The target is the Microcin J25-processing protein McjB C-terminal domain-containing protein from Sandaracinus amylolyticus.

Target sequence: MRYVALRIELAHRYRSDPLDALLTSLDGSSRRVPATREDVAEAIRLGERVARHWPVGSDTCLFRALARYALLHEAGHAPRFVMGIDEDDVAKGHAWVELAGVPFLEPRSPRFRRTLEHPPRA

Starting nanobody, numbered sequentially: QVQLQESGGGLVQAGGSLRLSCAASGYIHHIYLMGWYRQAPGKEREFVAAITFSGITFYADSVKGRFTISRDNAKNTVYLQMNSLKPEDTAVYYCAAINAGRFGAHYWGQGTQVTVSS

Modelled complex:
């Protein structure tokens, strides 16, 4: 299943690559599997359910957002990876993905000060 | 494993200045945020200032306008310039770092004493 393989690859790459380099490499991936937004969302929901049983507990918002970004990009969409932190408690943060400025598969709109966006805004 | 080493603390007269440094070493590729907390005797540790790797800064209200945080990415070092120091700024200052993959997980330095005499 592509989602599970991707999560394993991202976890390995994250250990050696800075985050900005990792995101840039995802943009350059030659893998293309065209799919609608809805089909990608279903594949992600399935993969995330499977990943919750991961032996090493790597199910964090960062790795979920990275996997969502990669799959949306491979499917021919233009995702934006976003990280932000809580201005009132800088230890609290979140990572998510947007399509056309709208949070993708987030239960509610994230309310965080944006500290990283990929691709960068012009 | 991330190691944080603070330096630059000491004794200074009220109204004076100090510059704290925090050098990060070890597995540092993914430090997202570095910053400073302080703890005075008998008080809880409180947030002072923080900076992201992209340069976005945060300050506690009590230090805003007097303290400036900066980062030298080539040296993986964060600086806290403390001006117009007051006796109330007396505390142990701790460097902290947050890994991007584990929001809420902190690495802490051992602390450096800052004492402001009146």
């Amino acid at each position: 299943m592509r989602y599970v393989a991707l999560r394993i690859e991202l976890a390995h790459r994250y250990r050696s690559d800075p985050l900005d380099a990792l995101l840039t490499s995802l943009d350059g991936s030659s893998r293309r599997v065209p799919a609608t937004r809805e089909d990608v969302a279903e594949a992600i929901r399935l993969g995330e359910r499977v990943a919750r049983h991961w032996p090493v507990g790597s199910d964090t918002c960062l790795f979920r957002a990275l996997a969502r970004y990669a799959l949306l990009h491979e499917a021919g969409h233009a995702p934006r990876f976003v990280m932000g932190i809580d201005e009132d408690d800088v230890a609290k943060g979140h990572a998510w993905v947007e399509l056309a400025g709208v949070p993708f598969l987030e239960p509610r709109s994230p309310r965080f000060r944006r500290t990283l966006e990929h691709p960068p805004r012009a | 494993q991330v190691q944080l080493q603070e330096s630059g603390g000491g004794l200074v007269q009220a109204g004076g200045s100090l510059r704290l440094s925090c050098a990060a070493s070890g597995y540092i590729h993914h430090i997202y945020l570095m910053g400073w907390y302080r703890q005075a005797p008998g008080k809880e540790r409180e947030f002072v200032a923080a900076i992201t790797f992209s340069g976005i800064t945060f300050y506690a209200d009590s230090v805003k306008g007097r303290f400036t945080i900066s980062r030298d990415n080539a040296k993986n070092t964060v600086y806290l310039q403390m001006n117009s120091l007051k006796p109330e700024d007396t505390a142990v200052y701790y460097c902290a770092a947050i890994n991007a993959g584990r929001f809420g997980a902190h690495y802490w330095g051992q602390g450096t004493q800052v004492t402001v005499s009146s």

All structures and effects described here come from computation, not experiment.

The first design swaps Ile98→Val in the binder's CDR3, and the predicted interaction is essentially unaffected. The shorter valine gives up a contact with target Ala91, which seems to contribute little. The starting design is retained.

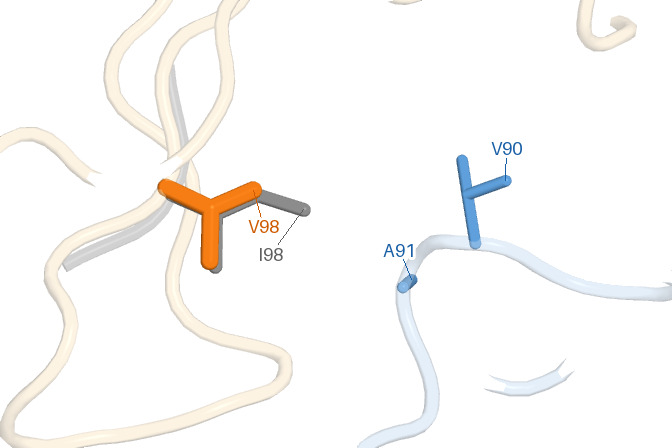
Ile98→Val beside target Val90 and Ala91, with the old side chain gray, the new one orange and target residues blue. Dashes in these pictures mark polar contacts in a single prediction; some don't hold up in repeat predictions, and the text doesn't count them.

The paired swaps Tyr32→Thr and Phe103→Ile are expected to weaken binding and are dropped. Binder Tyr32 lies against target Met83, Ile85 and Thr115, hydrogen-bonding to the last, while binder Phe103 meets target Met83, Gly93 and His94. The variant cannot be placed reliably, so lost aromatic packing is only a plausible cause.

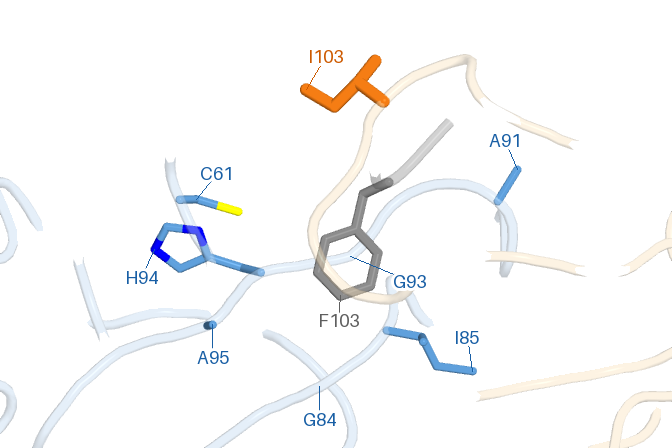
Phe103→Ile near target Cys61, Ile85, Gly93 and His94.

Were the binder to take on Phe53→Ala in CDR2, the predicted result would be little change in binding. Alanine no longer reaches target Leu116, suggesting that this contact is dispensable. The swap is not kept.

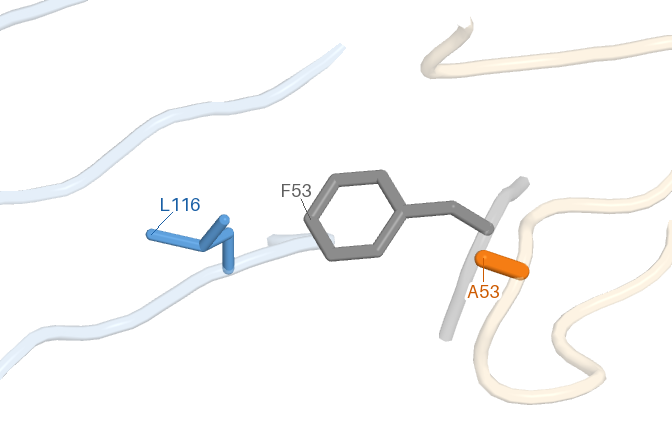
Phe53→Ala beside target Leu116.

Once Ile56→Val and Gly101→Ala are made, the binder is predicted to grip more tightly, and this becomes the best design so far. Binder Val56 touches target Arg113 as well as Thr115. Binder Ala101 keeps its backbone hydrogen bond to target Tyr14, adds one to Thr60, and nestles against Tyr14 and Phe63. Its methyl group may fill space beside those rings, although neither swap is tested alone.

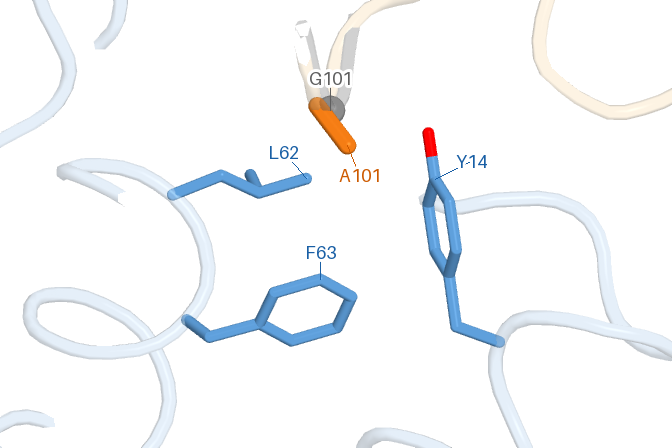
Gly101→Ala among target Tyr14, Leu62 and Phe63.

With His30→Phe, Phe58→Lys and His106→Tyr, the modelled interaction suffers, and none is kept. Binder position 30 trades hydrogen bonds to the backbone of target Tyr14 and Arg15 for nonpolar contacts with Leu19, Leu22 and Leu62. Binder Lys58 bonds to the backbone of target Glu87 but loses the ring's packing against Ile85, Arg113 and Thr115. These losses may outweigh the closer fit of binder Tyr106 to target Ala91.

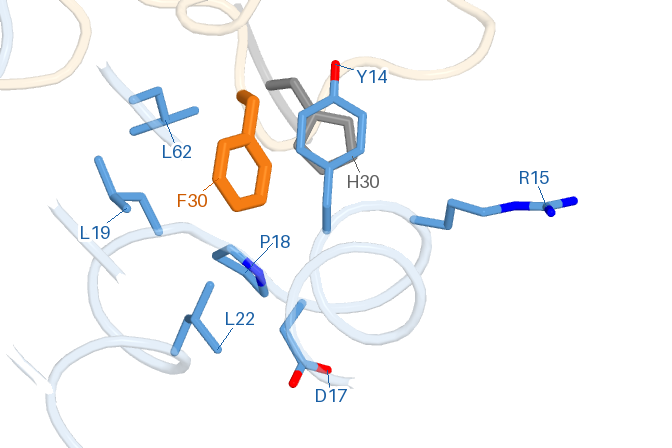
His30→Phe near target Tyr14, Arg15, Leu19, Leu22 and Leu62.

The CDR2 swaps Thr52→Val, Ser54→Thr and Val56→Ile are expected to strengthen binding, and all are carried forward. Binder Val52 stays against target Thr115, and the binder's restored Ile56 against target Arg113 and Thr115. Binder Thr54 preserves the hydrogen bond to the backbone of target Thr115 and also reaches Leu116. Added nonpolar surface may explain the joint gain.

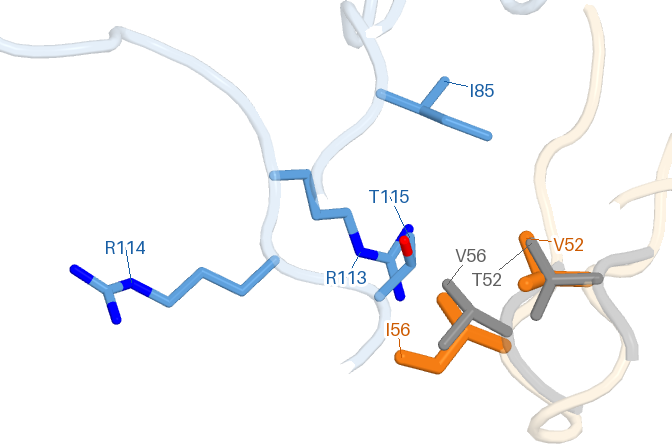
Val56→Ile and Thr52→Val beside target Ile85, Arg113 and Thr115.

Were the binder to adopt Ile56→Met, Phe103→Leu and Gly104→Arg, the computed result would be a loss of binding. Binder Met56 only grazes the target strand from Arg113 to Thr115. Binder Leu103 and Arg104 both bond to the backbone of target Gly93, but the glycine's backbone bond to target Ala91 disappears. Any of these changes could be responsible, and the set is discarded.

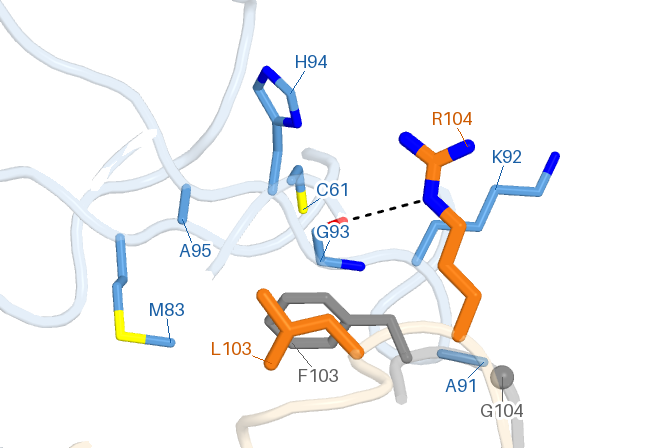
Phe103→Leu and Gly104→Arg near target Met83, Ala91, Gly93 and His94.

Once Phe58→Leu is made, the predicted grip is looser than that of the best design so far. The binder's phenylalanine spans target Ile85, Glu87, Val90, Arg113 and Thr115, whereas leucine reaches only Ile85 and Arg113. Hydrophobic character without the ring's breadth appears insufficient, and phenylalanine stays.

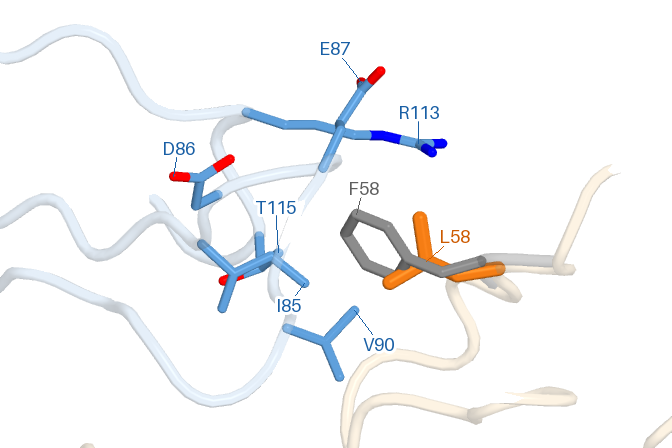
Phe58→Leu among target Ile85, Glu87, Val90, Arg113 and Thr115.

When Phe58→Leu is combined with Ile98→Val, the modelled interaction suffers, and the pair is dropped. Binder Val98 still touches target Ala91, while binder Leu58 shows the same reduced coverage as before. The two single swaps point to leucine as the likely cause.

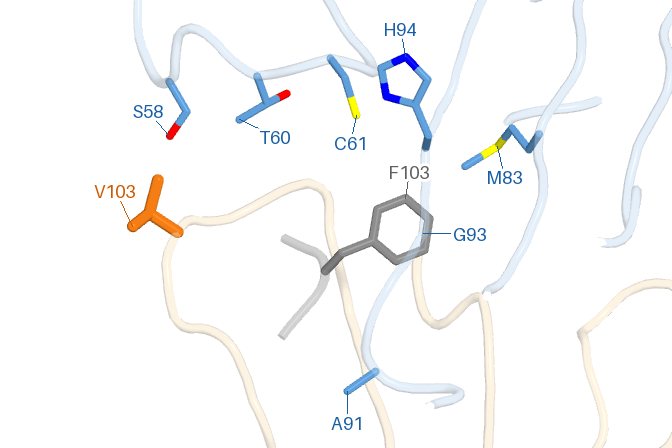
Phe103→Val near target Cys61, Met83, Gly93 and His94.

Correction of order: the caption above and the following design belong before that pair. His29→Lys, Val52→Ser and Phe103→Val together are expected to weaken binding greatly and are not kept. In the best design so far, these binder positions touch target Pro18, Thr115 and the Met83, Gly93 and His94 patch, respectively. No reliable structure emerges for the variant, so lost packing remains an inference.

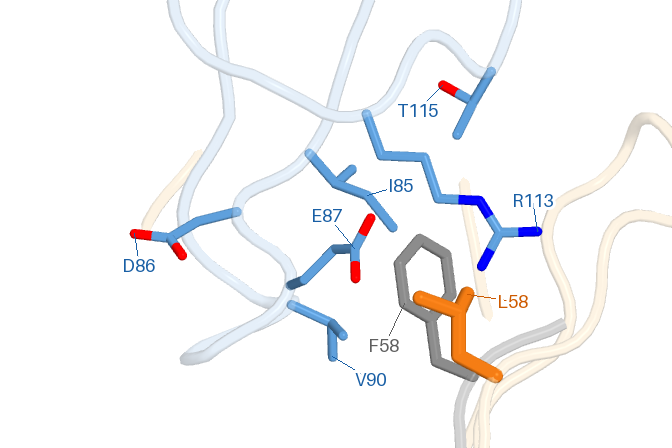
Phe58→Leu, from the design that pairs it with Ile98→Val, near target Ile85, Val90 and Arg113.

Were the binder to take on Ala105→Ile, predicted binding would be about the same. The alanine has no lasting contact, and isoleucine merely brushes target Ala91, suggesting a position at the rim of the interface. Alanine is retained.

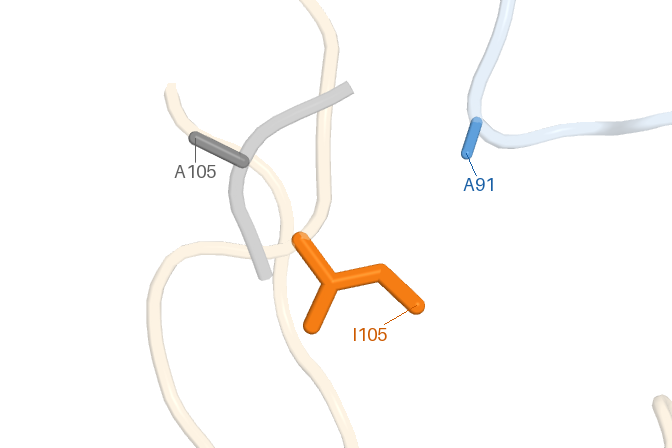
Ala105→Ile beside target Ala91.

Once Val52→Asp and Gly104→Pro are made, the binder is predicted to grip far more loosely, and both are discarded. The complex cannot be modelled with confidence, but chemistry suggests two problems. Aspartate puts a charge where valine rests against target Thr115, and proline restricts the backbone and removes its amide hydrogen where glycine bonds to target Ala91.

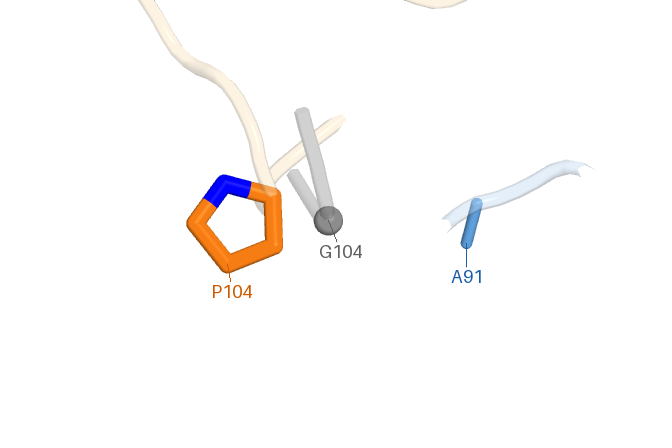
Gly104→Pro beside target Ala91, with the variant overlaid on the earlier design's pose.

The predicted interaction between the target and the His30→Gln variant benefits, making it the best design so far. Like histidine, glutamine in this CDR1 position lies against target Tyr14 and hydrogen-bonds to its backbone. The contacts do not explain the gain.

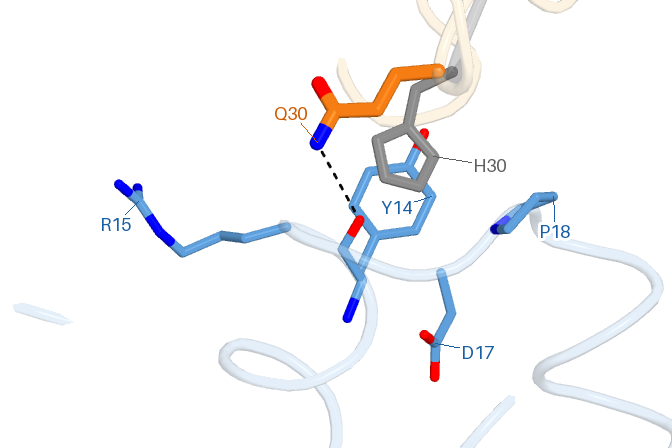
His30→Gln near target Tyr14, Arg15, Asp17 and Pro18.

Leu33→His with Ile56→His is expected to strengthen binding, and both swaps are carried forward. Binder His33 keeps its contact with target Val90, bonds to that residue's backbone and reaches Ile85. Binder His56 likewise stays against target Thr115 and gains a bond to its backbone. Rings that can both pack and hydrogen-bond seem to suit these accessible backbone groups, though the share of each swap is unknown.

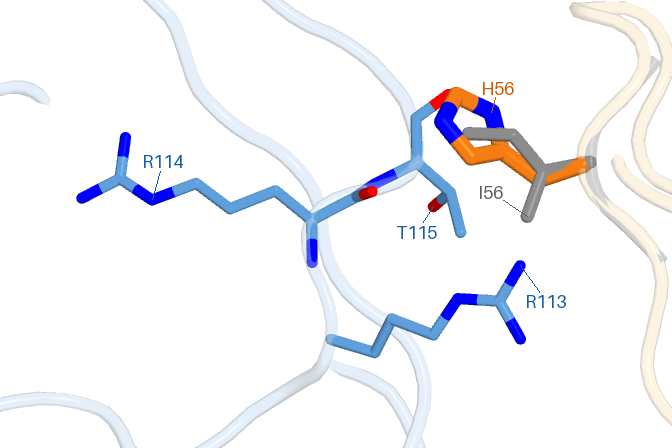
Ile56→His beside target Arg113, Arg114 and Thr115.

Were the binder to adopt Phe103→Leu alone, the computed result would be a large loss of binding. The phenylalanine sits against target Met83, Ile85 and Gly93, while leucine touches only Lys92. This patch probably needs a flat ring to fill it, and phenylalanine stays.

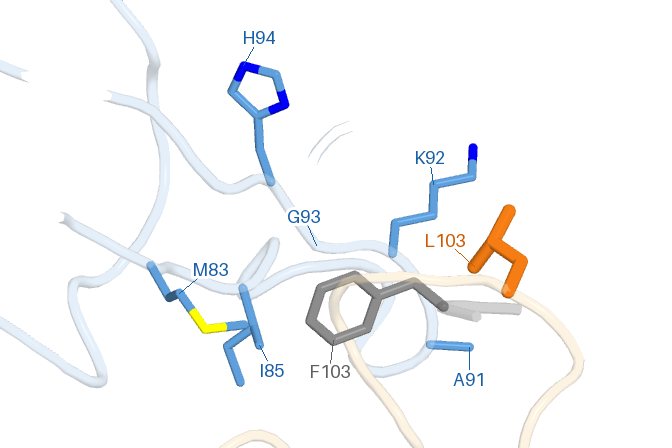
Phe103→Leu among target Met83, Ile85, Lys92 and Gly93.

Once Gln30→Asn, Tyr32→Val and Gly104→Lys are made, the predicted grip is far looser, and the set is dropped. Binder Asn30 still bonds to target Tyr14 and adds a bond to Leu19. However, binder Val32 forfeits the tyrosine's contacts with target Met83, Ile85, Thr115 and Leu116, and binder Lys104 loses the backbone bond to target Ala91. Those losses are the likelier causes but cannot be separated.

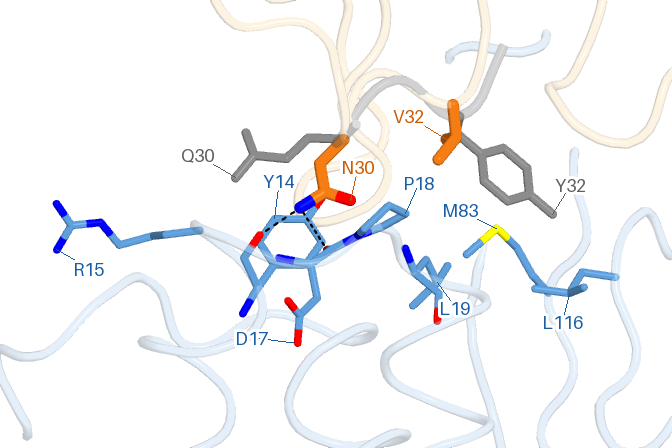
Gln30→Asn and Tyr32→Val near target Tyr14, Leu19, Met83 and Leu116.

With Phe58→Trp and Asn99→Tyr, the modelled interaction suffers severely, and neither is kept. Tryptophan meets the same target residues as phenylalanine, but binder Tyr99 loses the asparagine's hydrogen bond to target Tyr14. Binder Tyr32 and Phe53 also lose touch with target Leu116, so the extra bulk may disturb the wider fit.

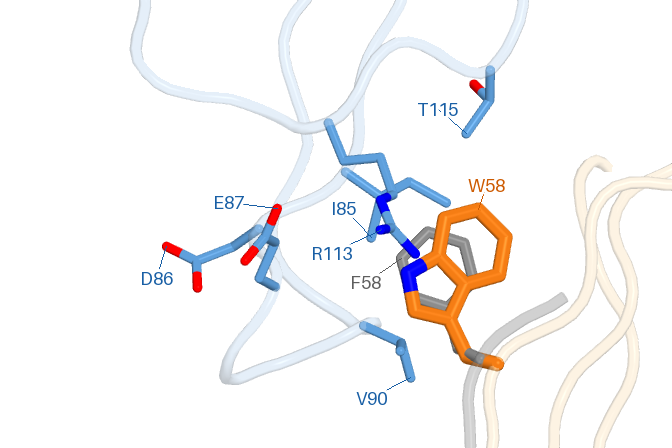
Phe58→Trp among target Ile85, Val90, Arg113 and Thr115.

Phe103→Tyr is expected to weaken binding greatly and is not adopted. The binder shifts position, its ring leaves target Met83, Ile85 and Gly93 to skim Lys92, and binder Ala101 loses its bond to target Tyr14. The patch apparently cannot accommodate the added hydroxyl group.

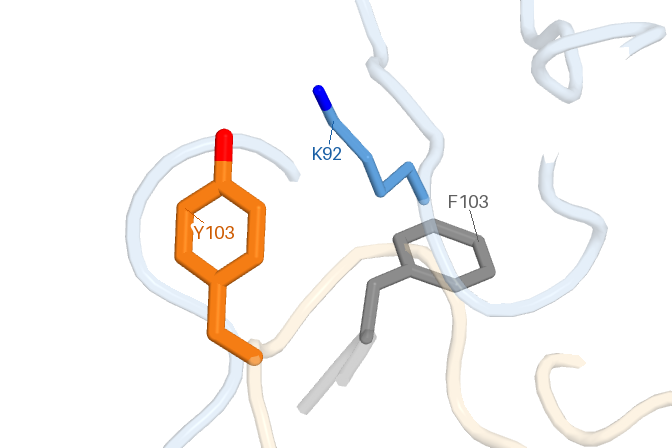
Phe103→Tyr beside target Lys92, with the old binder overlaid on the new pose.

The best design overall carries His30→Gln, Leu33→His, Thr52→Val, Ser54→Thr, Ile56→His and Gly101→Ala. Its interface is modelled with confidence, and it is predicted to bind far better than the starting nanobody.

Final sequence: QVQLQESGGGLVQAGGSLRLSCAASGYIHQIYHMGWYRQAPGKEREFVAAIVFTGHTFYADSVKGRFTISRDNAKNTVYLQMNSLKPEDTAVYYCAAINAARFGAHYWGQGTQVTVSS

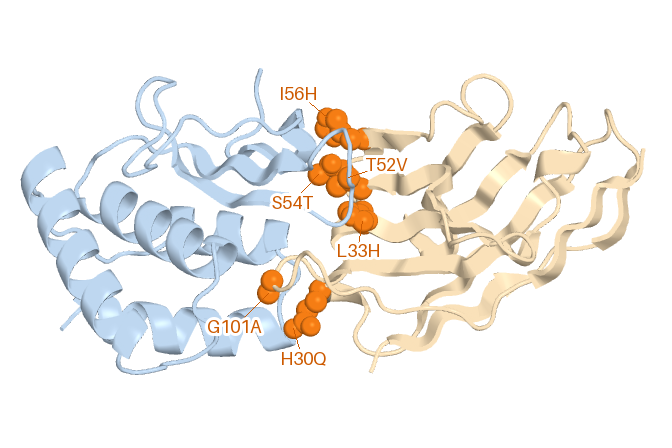
The final complex, with the target pale blue, the binder pale orange and side chains that differ from the start as orange spheres.

The predictions favor aromatic coverage of the target surface around Met83, Ile85 and Val90. Binder Phe103 is the clearest case, since both leucine and tyrosine are very costly, and binder Phe58 outperforms leucine. Tyr32, Asn99 and Gly104 of the binder also appear worth keeping for their bonds to target Thr115, Tyr14 and Ala91, although that evidence comes only from combined swaps.

Around this core, the predictions favor glutamine at binder position 30, beside target Tyr14. As parts of combined swaps, they also favor histidines at binder positions 33 and 56 that bond to the target's backbone, and modest nonpolar additions through binder Val52, Thr54 and Ala101. Binder positions 53, 98 and 105 tolerate the swaps tested. The predictions argue against shrinking the core aromatic residues, adding a hydroxyl at binder position 103, and combinations that put proline or a long charged side chain at 104.